# Reading the interface of a minibinder for an addiction module protein

The target is an addiction module protein from Gammaproteobacteria.

Target sequence: MKTLENYPIVELKLIYHLLSAQVPLHPELIESELLRDIQSCLLHQAMIEGIEVSTHEAWTEWLIRK

Starting binder sequence: SGEEEEAIRKAREFARRKFRDSAPAAKVVVDAIMNGTFKYDELSDDEKEAFNLFKLVRFYFISKYGLSPDVVLEIFAEVVEELN

Folding the sequences together gives this model.
């Protein structure tokens, strides 16, 4: 069984970015366990890289970085 | 403006619904962010979940209603205090 941690971070960033962009049109995505699990994986990686994940600006800038 | 006040009212109602069952955890998160002491790794599992929810709800109100991140944080601080 493959878990989210086994996928490349660049792939998780892209999927998260595309899904989060749909949140204004589909606010039920806020309740998505999958979207939240993807976010959790990305949060862990962002912290390893020294990103201040609590700030919207730092988080969104990191998210679009390749 | 009248549009911004309506957006704030909607954000308060939405935050109330989303954090009702996680208000103690959400308060820890919001307080830490506002005090500049936030560390994700020091959060409990419930507090991590509240932070995850906070990020998506914040993004929703920034994207949908054009609220600034600071305004959204202040709304959340008021709501989590009210719920506790």
């Amino acid at each position: 069984m493959k878990t989210l941690e086994n996928y490349p971070i660049v792939e998780l960033k892209l999927i998260y970015h595309l899904l989060s962009a749909q949140v204004p049109l589909h606010p039920e995505l806020i309740e998505s366990e999958l979207l939240r699990d993807i976010q959790s994986c990305l949060l862990h990686q962002a912290m390893i890289e020294g990103i201040e994940v609590s700030t919207h600006e730092a988080w969104t800038e990191w998210l679009i970085r390749k | 403006s009248g549009e911004e006040e309506e957006a704030i009212r909607k954000a308060r109602e939405f935050a109330r619904r989303k954090f009702r069952d996680s208000a103690p955890a959400a308060k820890v998160v919001v307080d830490a962010i506002m005090n500049g002491t936030f560390k994700y790794d020091e959060l409990s599992d419930d507090e991590k979940e509240a932070f995850n929810l906070f990020k998506l709800v914040r993004f929703y109100f920034i994207s949908k209603y054009g609220l600034s991140p600071d305004v959204v944080l202040e709304i959340f601080a008021e709501v989590v205090e009210e719920l506790n």

All structures and outcomes here are computed rather than measured, with each effect judged at the predicted binding interface.

## Helix 3 and the stretch leading into it

What does N52S+Y60T, a pair of replacements in the binder's helix 3, do to the starting sequence?

The design is predicted to bind more weakly. Binder Y60 lies across target V23, P24, P27 and I30, whereas the small threonine reaches only V23. Serine at 52 keeps the hydrogen bonding to target Q39 but loses that to S40. Either loss could matter, and this design cannot separate them.

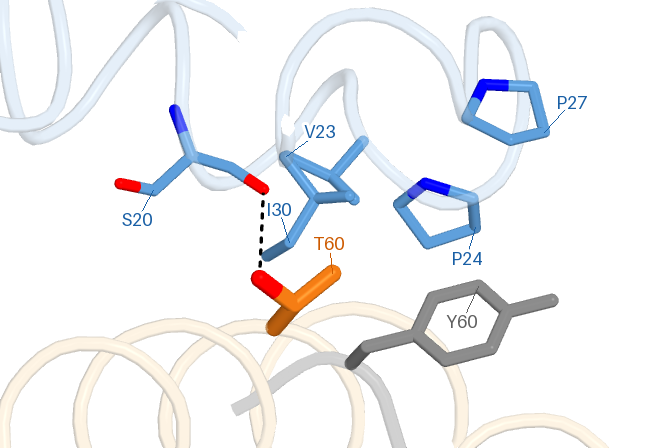
Y60T near target S20, V23, P24, P27 and I30, with the old side chain gray, the new one orange and target residues blue. Only one of the repeated predictions is pictured each time, with dashes for its possible hydrogen bonds; the discussion ignores those that don't recur across predictions.

How does I33V, in the binder's helix 2, compare with the parent sequence?

Predicted binding is about the same. Isoleucine rests against target S54, and valine, one carbon smaller, only grazes it. That contact seems to contribute little, and I33 stays.

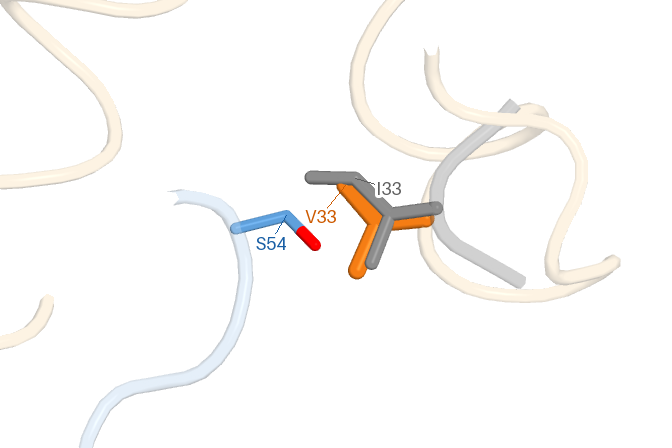
I33V beside target S54.

What happens with Y60I alone?

This replacement is predicted to impair binding. Isoleucine still touches target V23 and P27 but gives up P24 and I30. Both isoleucine and threonine cover less of this nonpolar patch than tyrosine, which suggests that it calls for a broad ring.

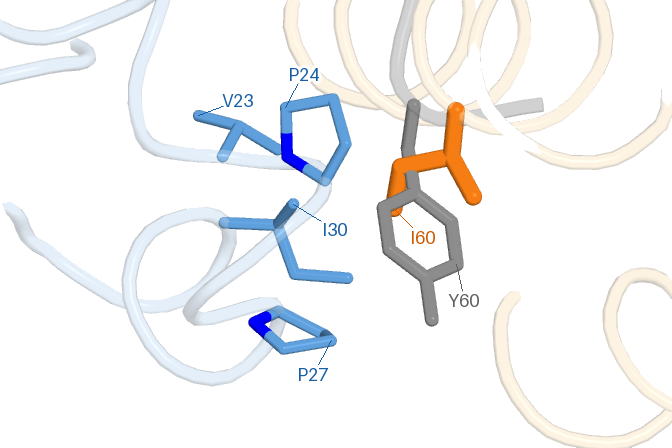
Y60I with target V23, P24, P27 and I30.

What is the effect of F38E, in the binder loop before helix 3?

The design underperforms in silico. Phenylalanine sits against target S54, while glutamate drops that contact and brings a negative charge close to target E52. Lost packing and repulsion probably outweigh the new hydrogen bonds from binder Y40 and D41 to target S40 and H44.

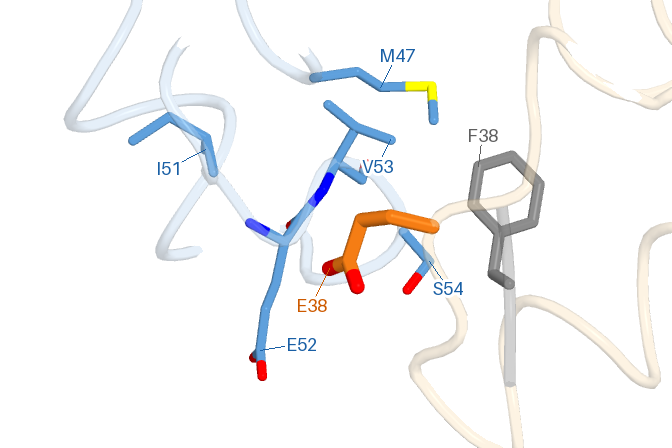
F38E near target M47, I51, E52, V53 and S54, with the old binder laid onto the new pose.

How does the complex respond to L56Q, in the binder's helix 3?

It is predicted to be strongly destabilized. Leucine nestles among target Y16, I30, L35 and Q39, and glutamine keeps only I30 and L35. Its polar amide finds no hydrogen-bond partner on the target, a likely cost in such greasy surroundings.

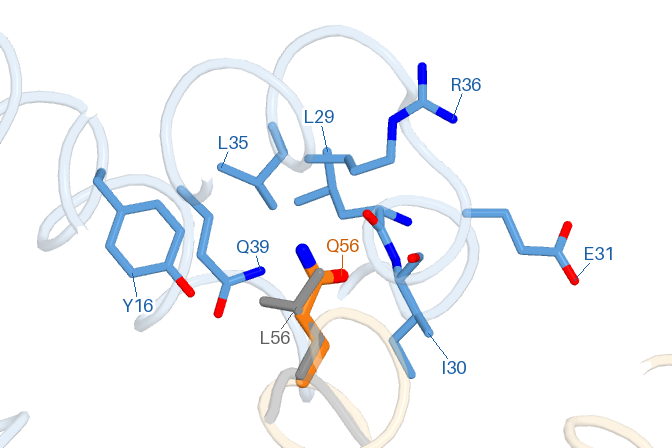
L56Q among target Y16, L29, I30, E31, L35, R36 and Q39.

Back in the binder's loop, what does F38Y do?

It is expected to hurt. Tyrosine keeps the contact with target S54 and adds V53, while binder N52 loses its hydrogen bond to target S40. The neighbouring loop residues gain the same hydrogen bonds as with F38E. The contacts give no clear explanation, though both results fit a preference for a wholly nonpolar side chain at 38.

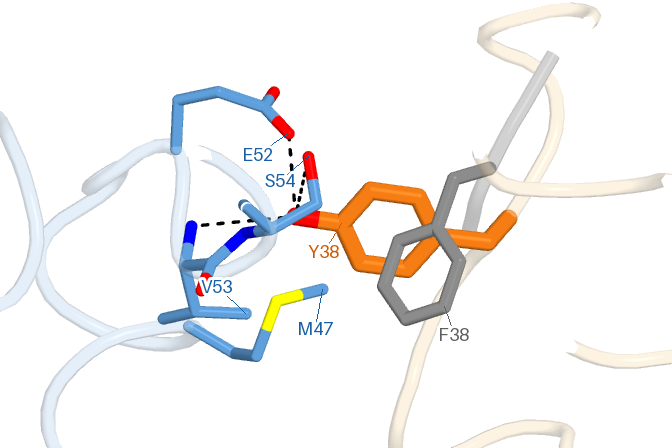
F38Y near target M47, E52, V53 and S54.

How does the binder fare with L56I?

It is predicted to bind more weakly. Isoleucine retains target I30 and L35 and picks up R36, but loses Y16 and Q39. Since it matches leucine in size and greasiness, shape is the likely cause: it branches closer to the backbone and suits a helix less well. The starting sequence remains the parent.

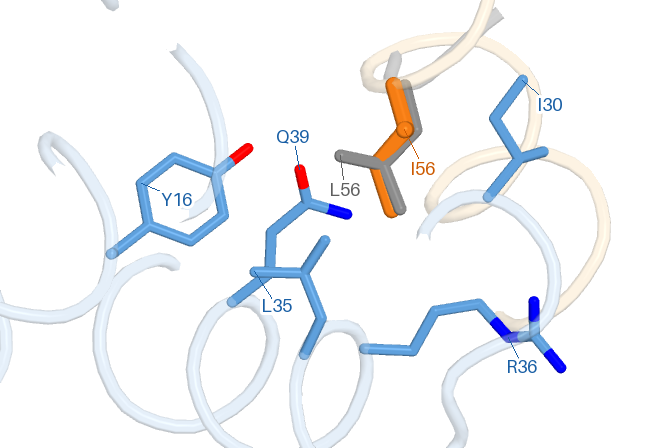
L56I among target Y16, I30, L35, R36 and Q39.

## Across helices 4, 3 and 1

What follows from F76M, in the binder's helix 4?

It is predicted to improve binding, and the design becomes the parent sequence. Neither side chain touches the target consistently. Elsewhere, binder L53 gains contact with target R36, while binder D41 loses target M47, binder K55 loses target L43, and binder N52 loses a hydrogen bond to target Q39. These shifts do not explain the gain, which may come indirectly from how the binder's helices settle together.

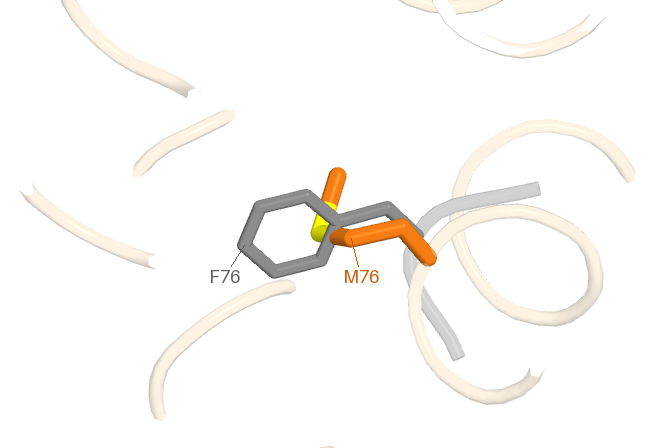
F76M, with no target residue close enough to be drawn.

With M76 in place, what does K55F do in the binder's helix 3?

The design is predicted to bind far more weakly. Lysine lies along target Q39 and W59 and hydrogen-bonds to the backbone of V53. Phenylalanine loses that bond, although it touches all of these residues and L43 besides. A rigid, bulky ring may simply fit this space poorly, so more contact need not mean a better interface.

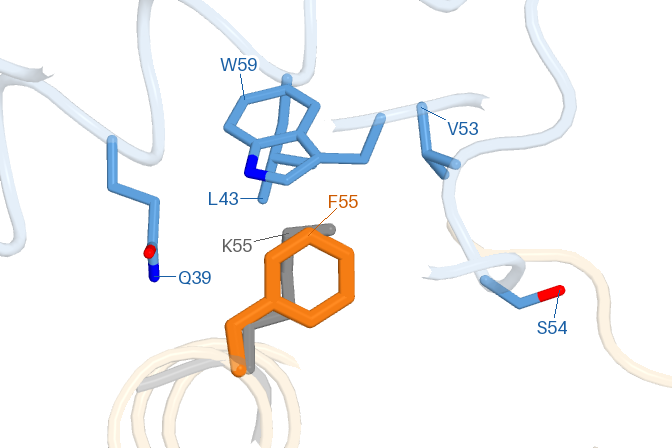
K55F among target Q39, L43, V53, S54 and W59.

What about F51M, one helical turn earlier in the binder?

It underperforms in silico by a wide margin. The phenylalanine ring covers target L43, V53 and S54, but methionine holds only S54. Binder F38 and K55 pick up target V53 and L43, respectively, yet apparently cannot stand in for a single ring bridging the target's helix and loop.

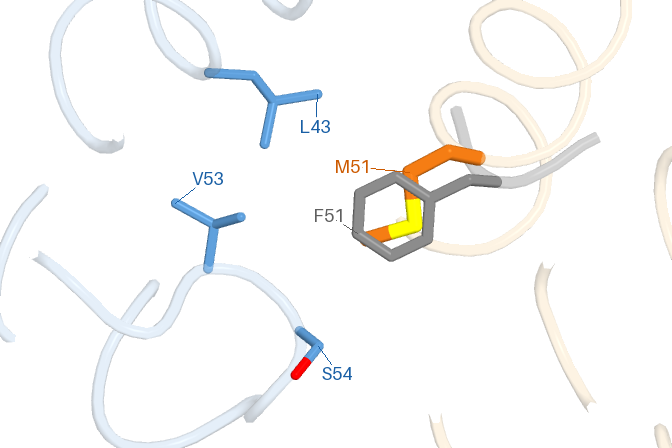
F51M with target L43, V53 and S54.

How does K18M, in the binder's helix 1, affect the complex?

It is predicted to destabilize it. Lysine forms a salt bridge with target E31. Methionine still lies against E31 and also reaches I30, but it is uncharged, and the extra packing seems a poor trade for the ion pair.

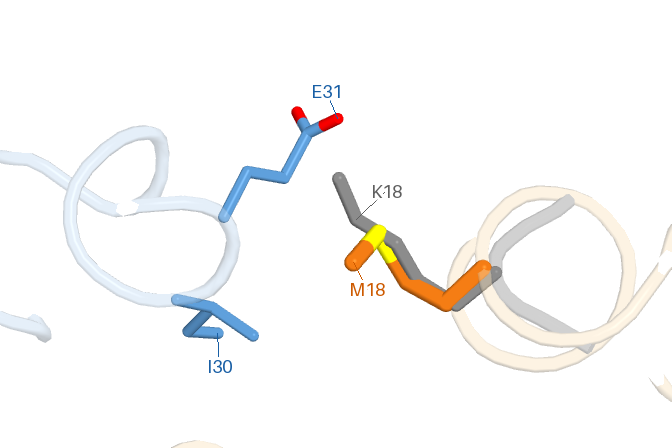
K18M beside target I30 and E31.

## Along helix 3 and its neighbouring loop

What does the binder replacement F59M bring?

The design is predicted to bind more tightly, so M59 joins M76 in the parent sequence. Phenylalanine contacts target S20, whereas methionine reaches both S20 and V23. A slimmer side chain may settle more easily against this part of the target's helix.

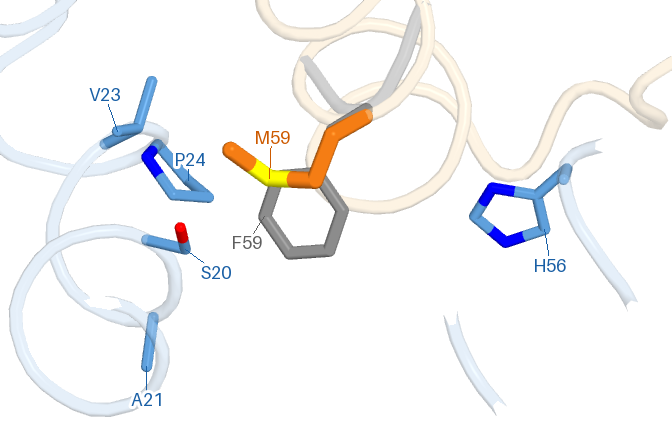
F59M near target S20, A21, V23, P24 and H56.

What happens when the binder then takes K55V+M59H?

This design outperforms the parent in silico, and both replacements are carried forward. Valine keeps lysine's packing against target Q39 and W59 without the hydrogen bond to the V53 backbone. Histidine keeps methionine's contacts with target S20 and V23 and adds a hydrogen bond to the S20 backbone. Elsewhere, binder Y40, D41 and E49 gain contacts with target V53, M47 and R36, respectively, and binder L56 loses target Y16.

Neither replacement can be credited alone. Still, the lysine's hydrogen bond is dispensable in this pairing, which points to bulk as the likelier problem with K55F.

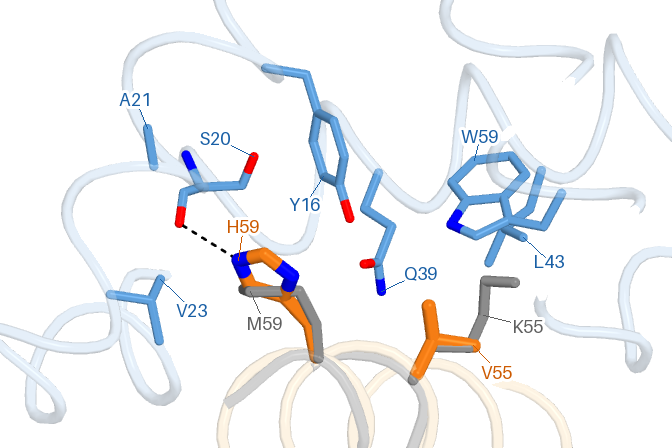
K55V+M59H among target Y16, S20, A21, V23, Q39, L43 and W59.

How does Y40N, in the binder's loop, compare with this parent?

Predicted binding hardly changes, and Y40 is retained. Tyrosine touches target L43, M47 and V53, while asparagine touches only M47. The contacts do not show why this loss costs so little, but the ring here seems much less important than binder F51.

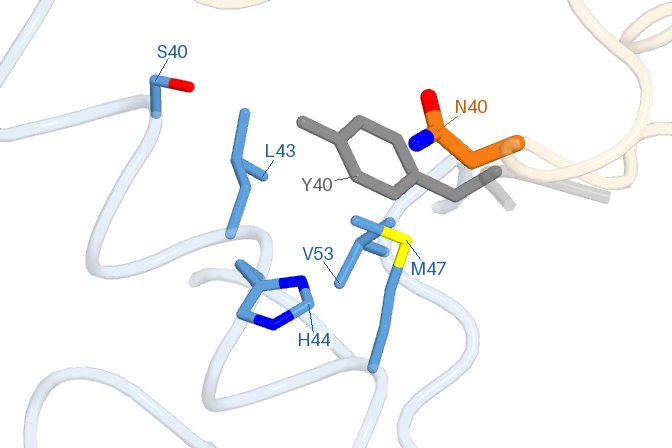
Y40N near target S40, L43, H44, M47 and V53.

What is the result of S63M, farther along the binder's helix 3?

The design performs about the same in silico, so S63 stays. Serine only brushes target P24, and methionine presses against it, but binder K64 loses its own contact with that proline. One contact appears merely to substitute for another.

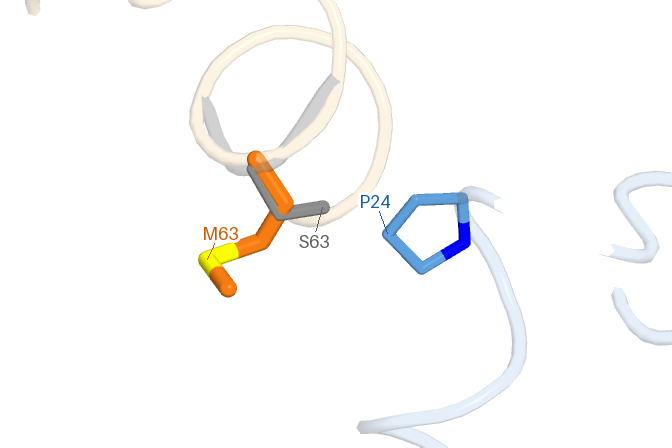
S63M beside target P24.

What does L56F do in the binder?

It is predicted to impair binding. In the current parent, leucine contacts target I30, L35, R36 and Q39. Phenylalanine keeps the others but loses I30, despite being larger. Together with the glutamine and isoleucine results, this suggests a site that selects for leucine's shape as well as its nonpolar character.

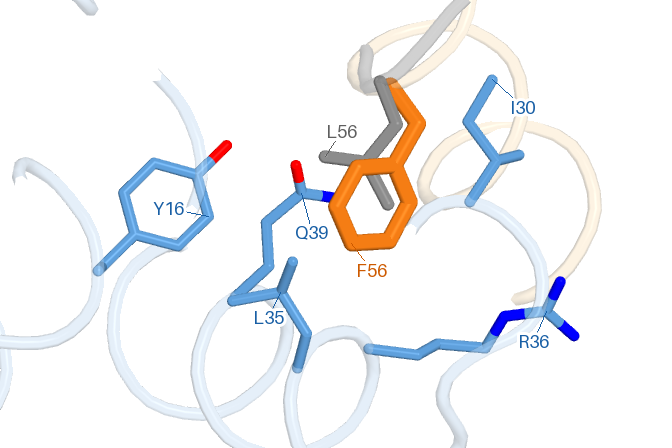
L56F among target Y16, I30, L35, R36 and Q39.

How does the binder fare with N52L?

The replacement is expected to hurt. Asparagine hydrogen-bonds to target Q39 and to the backbone of R36, and also rests against R36. Leucine keeps a backbone-mediated hydrogen bond with Q39 and packs against it, but loses the links to R36. Its side chain cannot hydrogen-bond, which probably accounts for the decline, and N52 is kept.

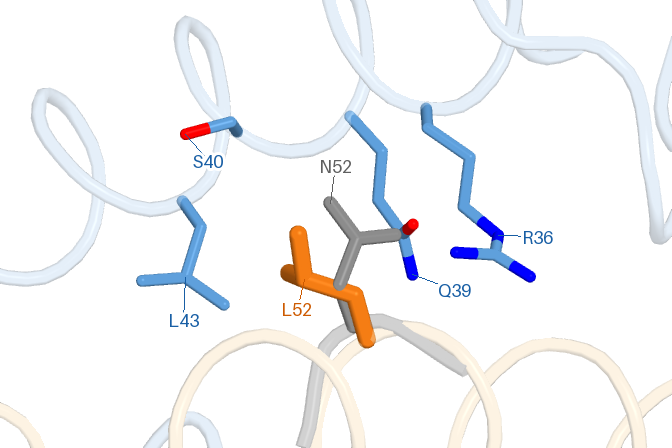
N52L near target R36, Q39, S40 and L43.

## The whole interface

The best design carries K55V+F59H+F76M relative to the start. It is predicted to bind far more tightly than the starting binder, and its interface is modelled with confidence.

Final binder sequence: SGEEEEAIRKAREFARRKFRDSAPAAKVVVDAIMNGTFKYDELSDDEKEAFNLFVLVRHYFISKYGLSPDVVLEIMAEVVEELN

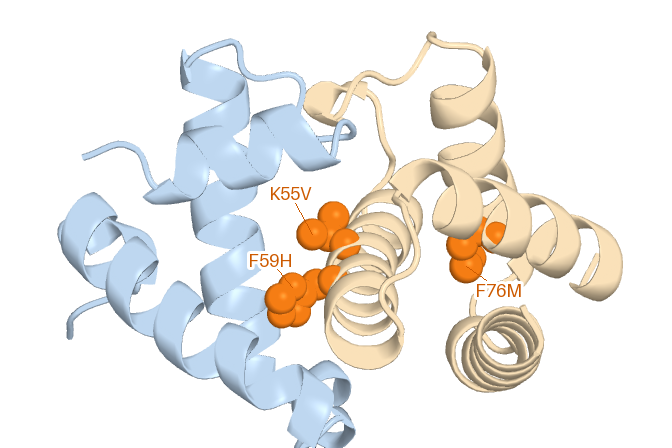
The whole final complex, with the target pale blue, the binder pale orange and side chains that differ from the start as orange spheres.

The predictions favor an interface carried mainly by the binder's helix 3, with well-fitted nonpolar side chains: phenylalanine at 51 over target L43, V53 and S54, leucine at 56 against target I30 and L35, and tyrosine at 60 across target V23, P24, P27 and I30. In the loop, phenylalanine at 38 is preferred beside target S54.

They also favor specific polar partners, namely lysine at binder position 18 for target E31 and asparagine at 52 for target R36 and Q39. Compact valine at 55 and hydrogen-bonding histidine at 59 are favored as a pair, and methionine at 76 is favored without steady target contact. Binder positions 33, 40 and 63 tolerate the replacements tried, with no predicted gain.

The predictions argue against a polar or differently shaped side chain at binder position 56, a bulky ring at 55, and giving up the rings at 51 and 60. They likewise disfavor an acid or an added hydroxyl at 38, near target E52, and trading the polar contacts at 18 and 52 for nonpolar packing.